Editing a minibinder against a Burkholderia surface adhesin

The target is a surface-adhesin E family protein from the Burkholderia cepacia complex, possibly a single domain of it. The site is a stretch of strands bordered by loops and the start of a helix, with a mix of hydrophobic, polar and charged side chains.

Target sequence: MKKKKILLGIAFLLCANAHASDWKHLGNGPNNEMMWVDDSSIRFSGGHAKAWFLENYTSPKPVAATYPQKFVSSMKQLDLFDCDQGTLGIAQSIQTSYANGEGEVVLSSSLPPSAVQYEDVVPDSMGEAMLAYVCARRPSAPLKPKKSGAPAM

Starting minibinder, 88 residues: MEEEDFSGLSDEEKEERFEEIQEEMVREFQELLSEDDPTKEEAVEIYREMRQELERQGLALPEYRDALLPILNFLIILIERRPFIRHP

Predicted complex (target, then binder):
């Protein structure tokens, strides 16, 4: 029994490393900001979905109300989705001084779940691309045909 | 932001009051951002003023600051990220 608990602890550590992230390039913003989605973070529950996104800025951006003035080079954002309604809400944001979500956490923002406001995605927007990517990965019913159901692009 | 007095509230009552304040703050910020008159720069200045008031009250009541500062910081998200996410 003791060796079984130790082995489980070791396996948990290895699994945690395997779950660290799986960033897939989603697209670029108008100033070549690179947007990524963490595939391993996508979760579906209660008719809603959530996922973490990463944006790398092409140059450091100043953060309002910091003294001395601080700058950020990347942001991680947790977004919530209603795939049936086609809506998206921003729940959390973590802005960091280096690219890839690294360095100092300069600004941390969050809403309680009850305060997250879902809005319709705008056609041809980044929000539409985010919604389409996440919702294309919603678990299928057992009888759903597996045909030309490639992810939306 | 009005001055708040939490001294007579139980922990459960404080949590309920904080949740109400959070919901009101989000609603007020979204109304502000839907107006045509405030520029992004004006909205950032409003954020700065509200943050100063929150820090002032937070010197006396740190749990108030800790509960509300992440919500107030969310105004920056609404100012900057919402337009980016929604722009075609």
């Amino acid at each position: 029994m003791k060796k079984k608990k130790i082995l489980l602890g070791i396996a948990f550590l290895l699994c945690a490393n395997a779950h660290a992230s799986d960033w897939k390039h989603l697209g670029n913003g108008p100033n070549n900001e690179m947007m990524w989605v963490d595939d391993s973070s996508i979760r579906f529950s209660g008719g809603h979905a959530k996922a973490w996104f990463l944006e790398n800025y092409t140059s450091p951006k100043p953060v309002a109300a910091t003294y001395p003035q601080k700058f950020v080079s990347s942001m991680k954002q947790l977004d919530l989705f209603d795939c049936d309604q086609g809506t998206l809400g921003i729940a959390q944001s973590i802005q960091t001084s280096y690219a890839n979500g690294e360095g100092e956490v300069v600004l941390s923002s969050s809403l309680p779940p009850s305060a997250v406001q879902y809005e319709d995605v705008v056609p041809d927007s980044m929000g539409e691309a985010m919604l389409a990517y996440v919702c294309a990965r919603r678990p299928s019913a057992p009888l759903k045909p597996k045909k030309s159901g490639a992810p939306a692009m | 932001m009005e001055e708040e007095d939490f001294s007579g509230l139980s922990d459960e009552e404080k949590e309920e009051r904080f949740e109400e304040i959070q919901e009101e703050m989000v609603r007020e910020f979204q109304e502000l951002l839907s107006e045509d008159d405030p520029t992004k720069e004006e909205a950032v200045e409003i954020y700065r003023e509200m943050r100063q008031e929150l820090e002032r009250q937070g010197l006396a009541l740190p749990e108030y600051r800790d509960a509300l500062l992440p919500i107030l910081n969310f105004l920056i998200i609404l100012i900057e990220r919402r337009p980016f996410i929604r722009h075609p």

All structures and binding effects here come from computation, not experiment. Each mutant is made from, and compared with, the working design, meaning the best so far.

The first mutant is Pro70Val, in the binder's third helix, where proline makes a backbone hydrogen bond with target Ser110. Predicted affinity rises, and the edit is kept. The binder shifts, setting Val70 against target Ser109 and letting binder Asn73 hydrogen bond to the backbone of target Ala64 instead of Ser108. Removing the rigid proline may let the helix settle differently.

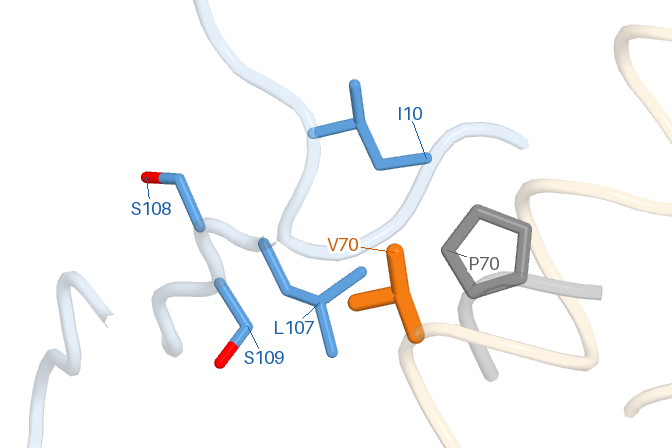
Pro70Val near target Leu107, Ser108 and Ser109, with the old side chain gray, the new one orange and the target's residues blue. Dashes in these pictures mark polar contacts in a single prediction; the text goes by what most predictions agree on, which may be fewer bonds.

Leu61Ser changes a binder loop residue with no lasting hold on the target. It is predicted to be beneficial and joins the working design. The serine makes no steady contact either, but backbone hydrogen bonds with target Met126 and Gly127 pass from binder Phe84 to Ile85. The effect is presumably indirect.

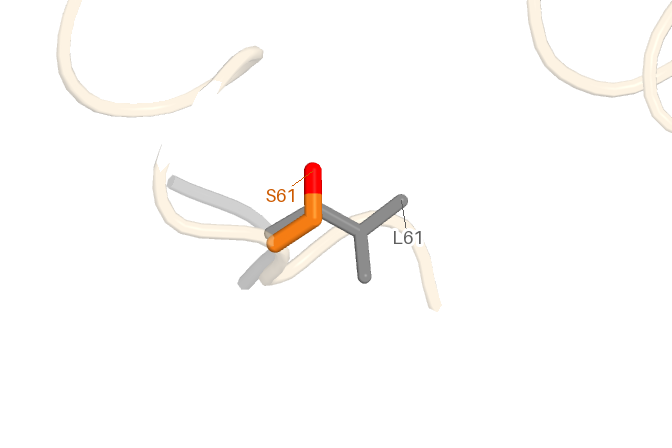
Leu61Ser, with no target residue near enough to draw.

His87Pro replaces a histidine in the binder's tail that rests on target Gly29 and Pro30 and bonds, backbone to backbone, with Met126. The calculation disfavors it, so histidine stays. Those contacts vanish and the binder moves. Proline lacks an amide hydrogen and restricts the backbone, which probably suits this pairing poorly.

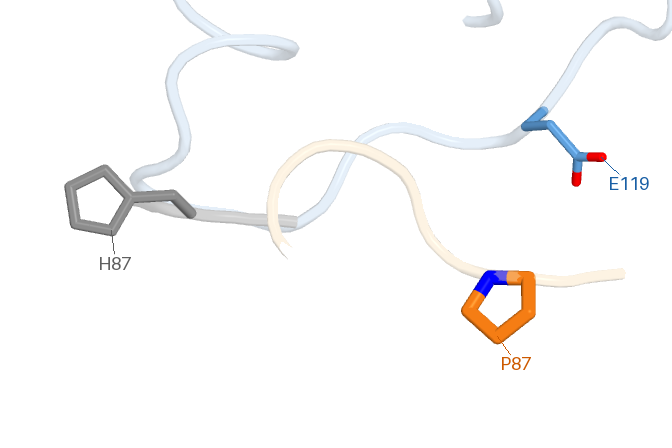
His87Pro, shown with target Glu119.

Next comes Arg65Glu + Leu69Val + Leu75Ala + Phe84Leu. Binder Arg65 and Leu75 have no regular target partners, Leu69 touches target Ala65, and Phe84 spreads over target Gly29, Pro30, Glu33, Met35, Glu55 and Met126. The combination is favored by the calculation, and all four edits carry forward. Leu84 keeps to target Met35 and Glu55, Val69 only grazes its site, and binder Leu72 now meets target Ala64. Leucine may fit more easily at position 84, but no single edit can be credited.

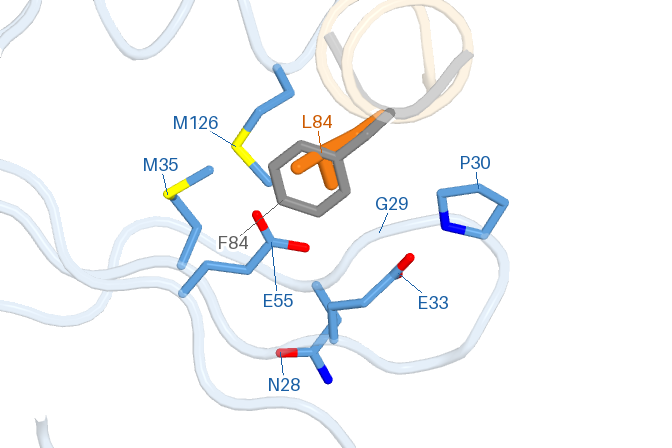
Phe84Leu among target Gly29, Pro30, Glu33, Met35, Glu55 and Met126.

In Leu72Ile + Phe74Ile + Arg81Ala + Pro88Ala, the old leucine touches target Ala64, the phenylalanine lies on target Ser109 and Leu111, and the proline brushes target Asp124 and Ser125. The arginine hydrogen bonds to target Gln77, forms a salt bridge with Asp79 and leans on Ile90. Predicted affinity falls sharply, and the set is dropped. No reliable bound arrangement emerges, so the loss of the aromatic ring and the arginine is only a plausible cause.

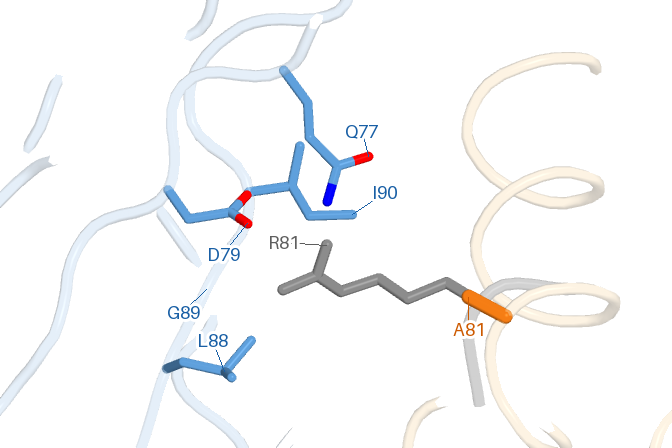
Arg81Ala beside target Gln77, Asp79 and Ile90.

Asn73Glu alters the binder residue that bonds to the backbone of target Ala64 and sits against Ala64 and Leu107. It is predicted to be strongly deleterious and is discarded. Glutamate keeps those interactions and adds target Val63, so the contacts do not explain the result. One possibility is the cost of stripping water from a charge among nonpolar neighbors.

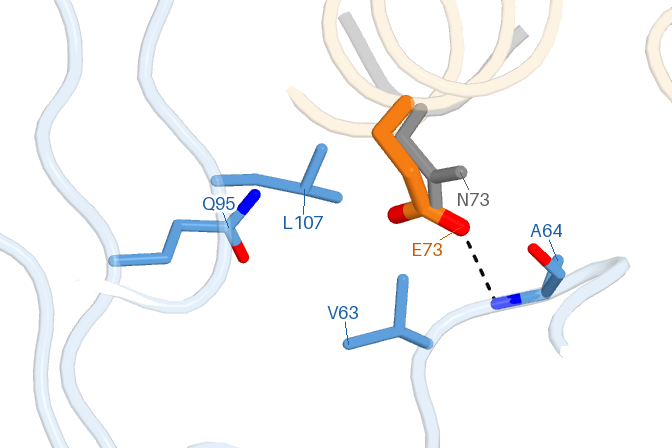
Asn73Glu with target Val63, Ala64, Gln95 and Leu107.

Asn73Asp swaps the same amide, next to target Ala64 and Leu107, for an acid of nearly identical size. The calculation heavily disfavors it, and asparagine remains. Aspartate still touches target Leu107 but hydrogen bonds to Gln95 in place of Ala64. Taken together, the two acids suggest that negative charge is the trouble, whatever the side chain's length.

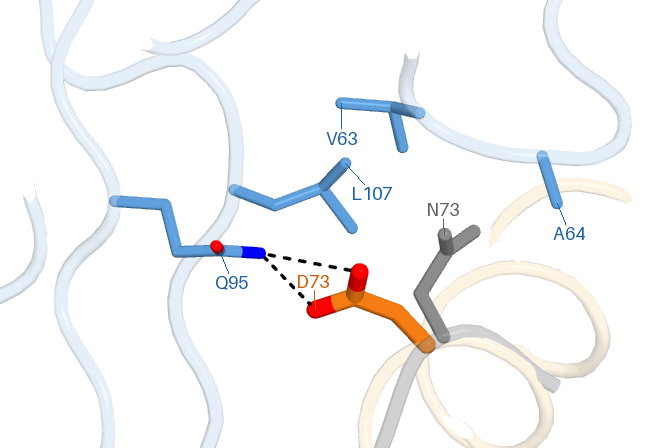
Asn73Asp with target Val63, Ala64, Gln95 and Leu107.

Leu78Met edits a binder residue that only skims target Ile90. Predicted affinity falls steeply, so leucine is retained. Methionine reaches target Ile90 and Glu119, but binder Ile85 loses its backbone bond with target Gly127, and binder His87 leaves target Gly29 and Pro30. The extra contact along the helix seems to come at the tail's expense.

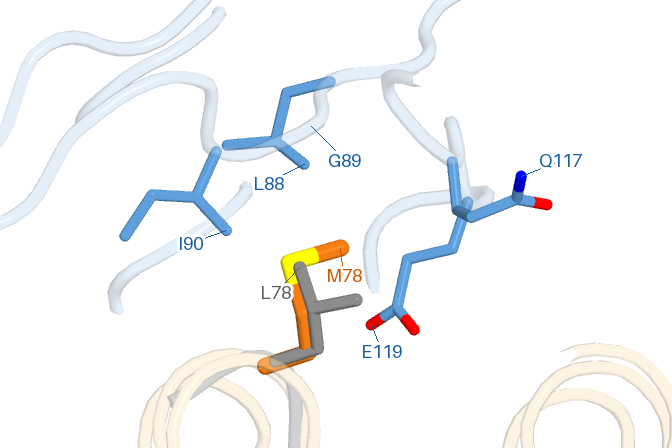
Leu78Met near target Ile90, Gln117 and Glu119.

Leu72Ile + Arg81Ile + Leu84Tyr + Ile85Glu follows. The first three positions face target Ala64, the patch around Asp79, and Met35 and Glu55, respectively. Binder Ile85 lies against target Glu119 while its backbone bonds to Ser125 and Gly127. This mutant is predicted to be highly deleterious and is set aside. In the shifted complex, the first three new residues make only glancing contact and Glu85 has no stable partner. Repulsion from target Glu119 may contribute, though the edits cannot be separated.

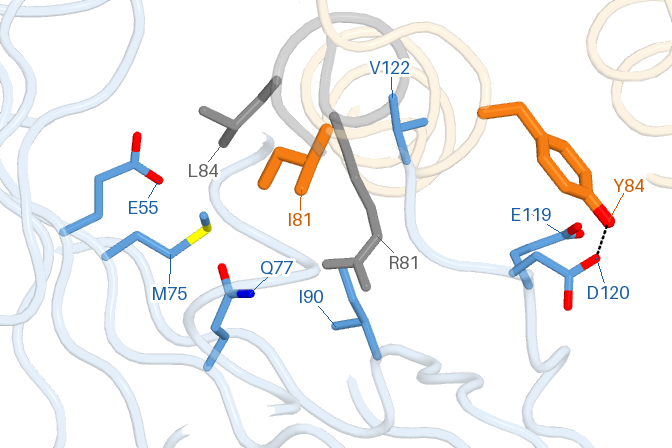
Leu84Tyr and Arg81Ile with target Glu55, Gln77, Ile90 and Val122.

Val70Thr + Leu72Trp + Leu84Glu + Ile85Val changes a valine loosely next to target Leu107 through Ser109, along with the residues touching target Ala64, Met35 and Glu55, and Glu119. It is strongly disfavored by the calculation and goes no further. The binder cannot be placed with confidence. An acid beside target Glu55 and a bulky ring beside Ala64 are both suspects.

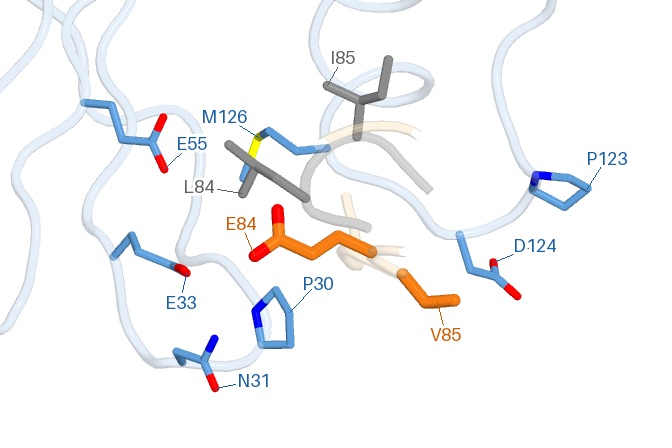
Leu84Glu and Ile85Val with target Pro30, Glu33, Glu55 and Met126.

Arg86Lys replaces a binder arginine that forms a salt bridge with target Glu119 and rests on Val122. Predicted affinity falls, and the working design keeps arginine. Lysine holds neither partner, the binder shifts, and its contacts with target Gly127, Gly29 and Pro30 are lost. Charge alone appears insufficient, perhaps because arginine's flat tip offers better geometry for hydrogen bonding and packing.

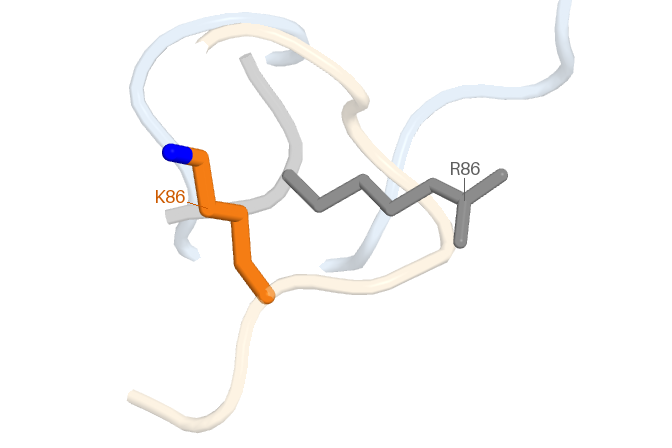
Arg86Lys, with no target residue within drawing range.

In Asp11Glu + Val70Pro + Leu84Phe + His87Pro, the old aspartate has no steady target contact and the valine very little. The leucine covers target Met35 and Glu55, and the histidine holds target Gly29, Pro30 and Met126. The set is predicted to be deleterious and is not adopted. The binder moves, Phe84 lands on target Val122, Pro87 keeps only target Pro30, and binder Ile85 loses its backbone bonds. This echoes His87Pro alone, although the other edits may share the blame.

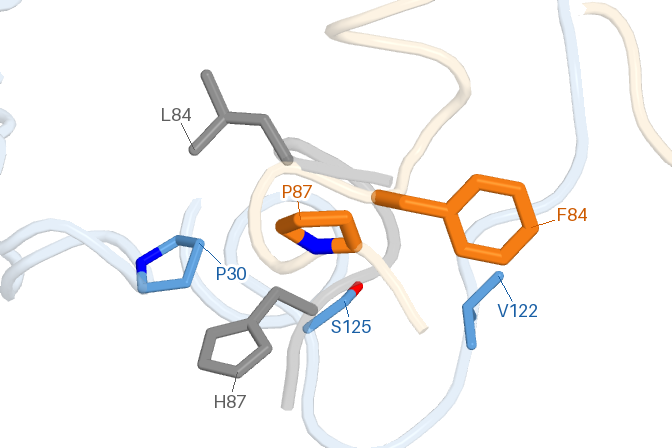
Leu84Phe and His87Pro with target Pro30, Val122 and Ser125.

Arg81Tyr replaces the binder arginine that engages target Gln77, Asp79 and Ile90. The edit is predicted to be neutral, leaving the working design unchanged. Tyrosine hydrogen bonds to target Asp79 and lies against Gly89 and Ile90, while binder Arg82 gains a salt bridge with target Glu119. A large side chain with a hydrogen bond donor can apparently stand in for the charge here.

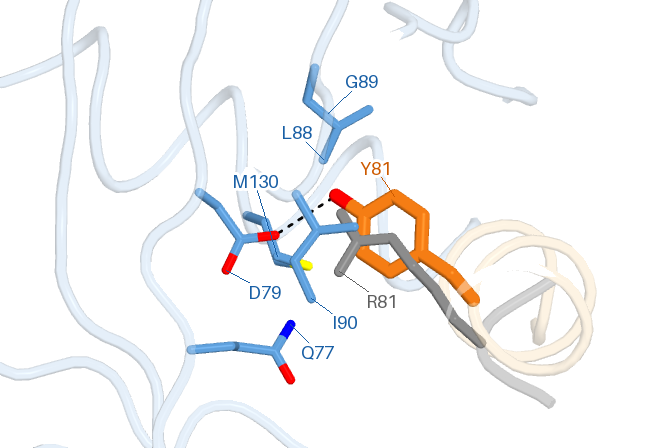
Arg81Tyr beside target Gln77, Asp79, Gly89 and Ile90.

Leu33Met + Asn73Leu + Leu84Met + Pro88Val involves two binder residues with little or no target contact, Leu33 and Pro88, plus the asparagine bonded to target Ala64 and the leucine on target Met35 and Glu55. There is a large fall in predicted affinity, and none of the edits is kept. The model finds no dependable placement. Leucine's side chain cannot hydrogen bond as asparagine's can, which may be part of the reason.

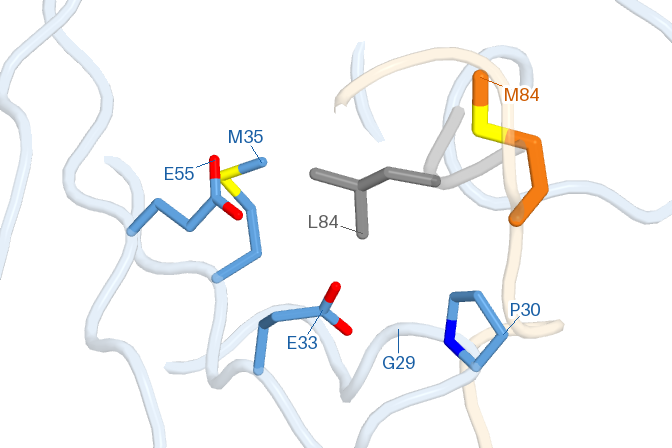
Leu84Met, laid onto the earlier design's pose, near target Glu33, Met35 and Glu55.

Val70Ala + Ile77Val + Arg81Ala + His87Gly shortens four binder residues. The valine is marginal to the interface, the isoleucine touches target Met75 and Gln95, the arginine pairs with target Asp79, and the histidine sits on target Gly29 and Pro30. The calculation disfavors the mutant, and the working design stands. Val77 retains only target Met75, while Ala81 and Gly87 scarcely reach the target. Binder Phe74 gains contacts, apparently too little to offset the combined losses.

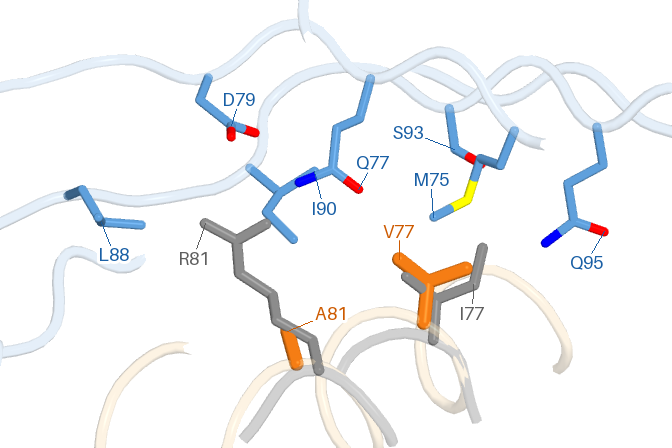
Ile77Val and Arg81Ala with target Met75, Gln77, Asp79, Ile90 and Gln95.

The best design overall is therefore Leu61Ser + Arg65Glu + Leu69Val + Pro70Val + Leu75Ala + Phe84Leu. Its predicted affinity is far above that of the start, and its interface is modelled with confidence.

Final sequence: MEEEDFSGLSDEEKEERFEEIQEEMVREFQELLSEDDPTKEEAVEIYREMRQELERQGLASPEYEDALVVILNFAIILIERRPLIRHP

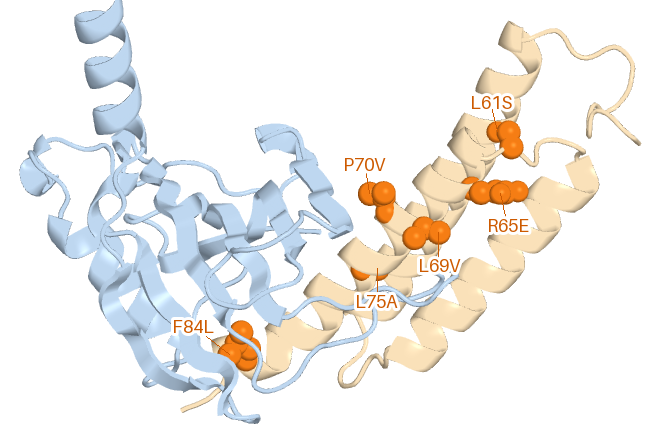
The final complex, with the target pale blue, the binder pale orange and side chains that differ from the start as orange spheres.

The predictions favor a binder that grips this target with its third helix and tail. They favor hydrophobic side chains at binder position 72 (on target Ala64), 74 (on Ser109 and Leu111), 77 (on Met75 and Gln95) and 84 (on Met35 and Glu55), though these were only edited in groups. Binder Tyr47 on target Ala65, and a salt bridge from binder Glu80 to target Lys61, are present in the model but untested.

Among the binder's polar positions, the calculation prefers neutral asparagine at 73, a large hydrogen bond donor such as arginine or tyrosine at 81 facing target Asp79, and arginine at 86 facing target Glu119. It also favors keeping the backbones of binder Ile85 and His87 bonded to target Ser125 through Gly127. The binder changes it argues against are acids at 73, proline at 70 or 87, methionine at 78 and lysine at 86, and more broadly any extra contact gained by loosening the tail.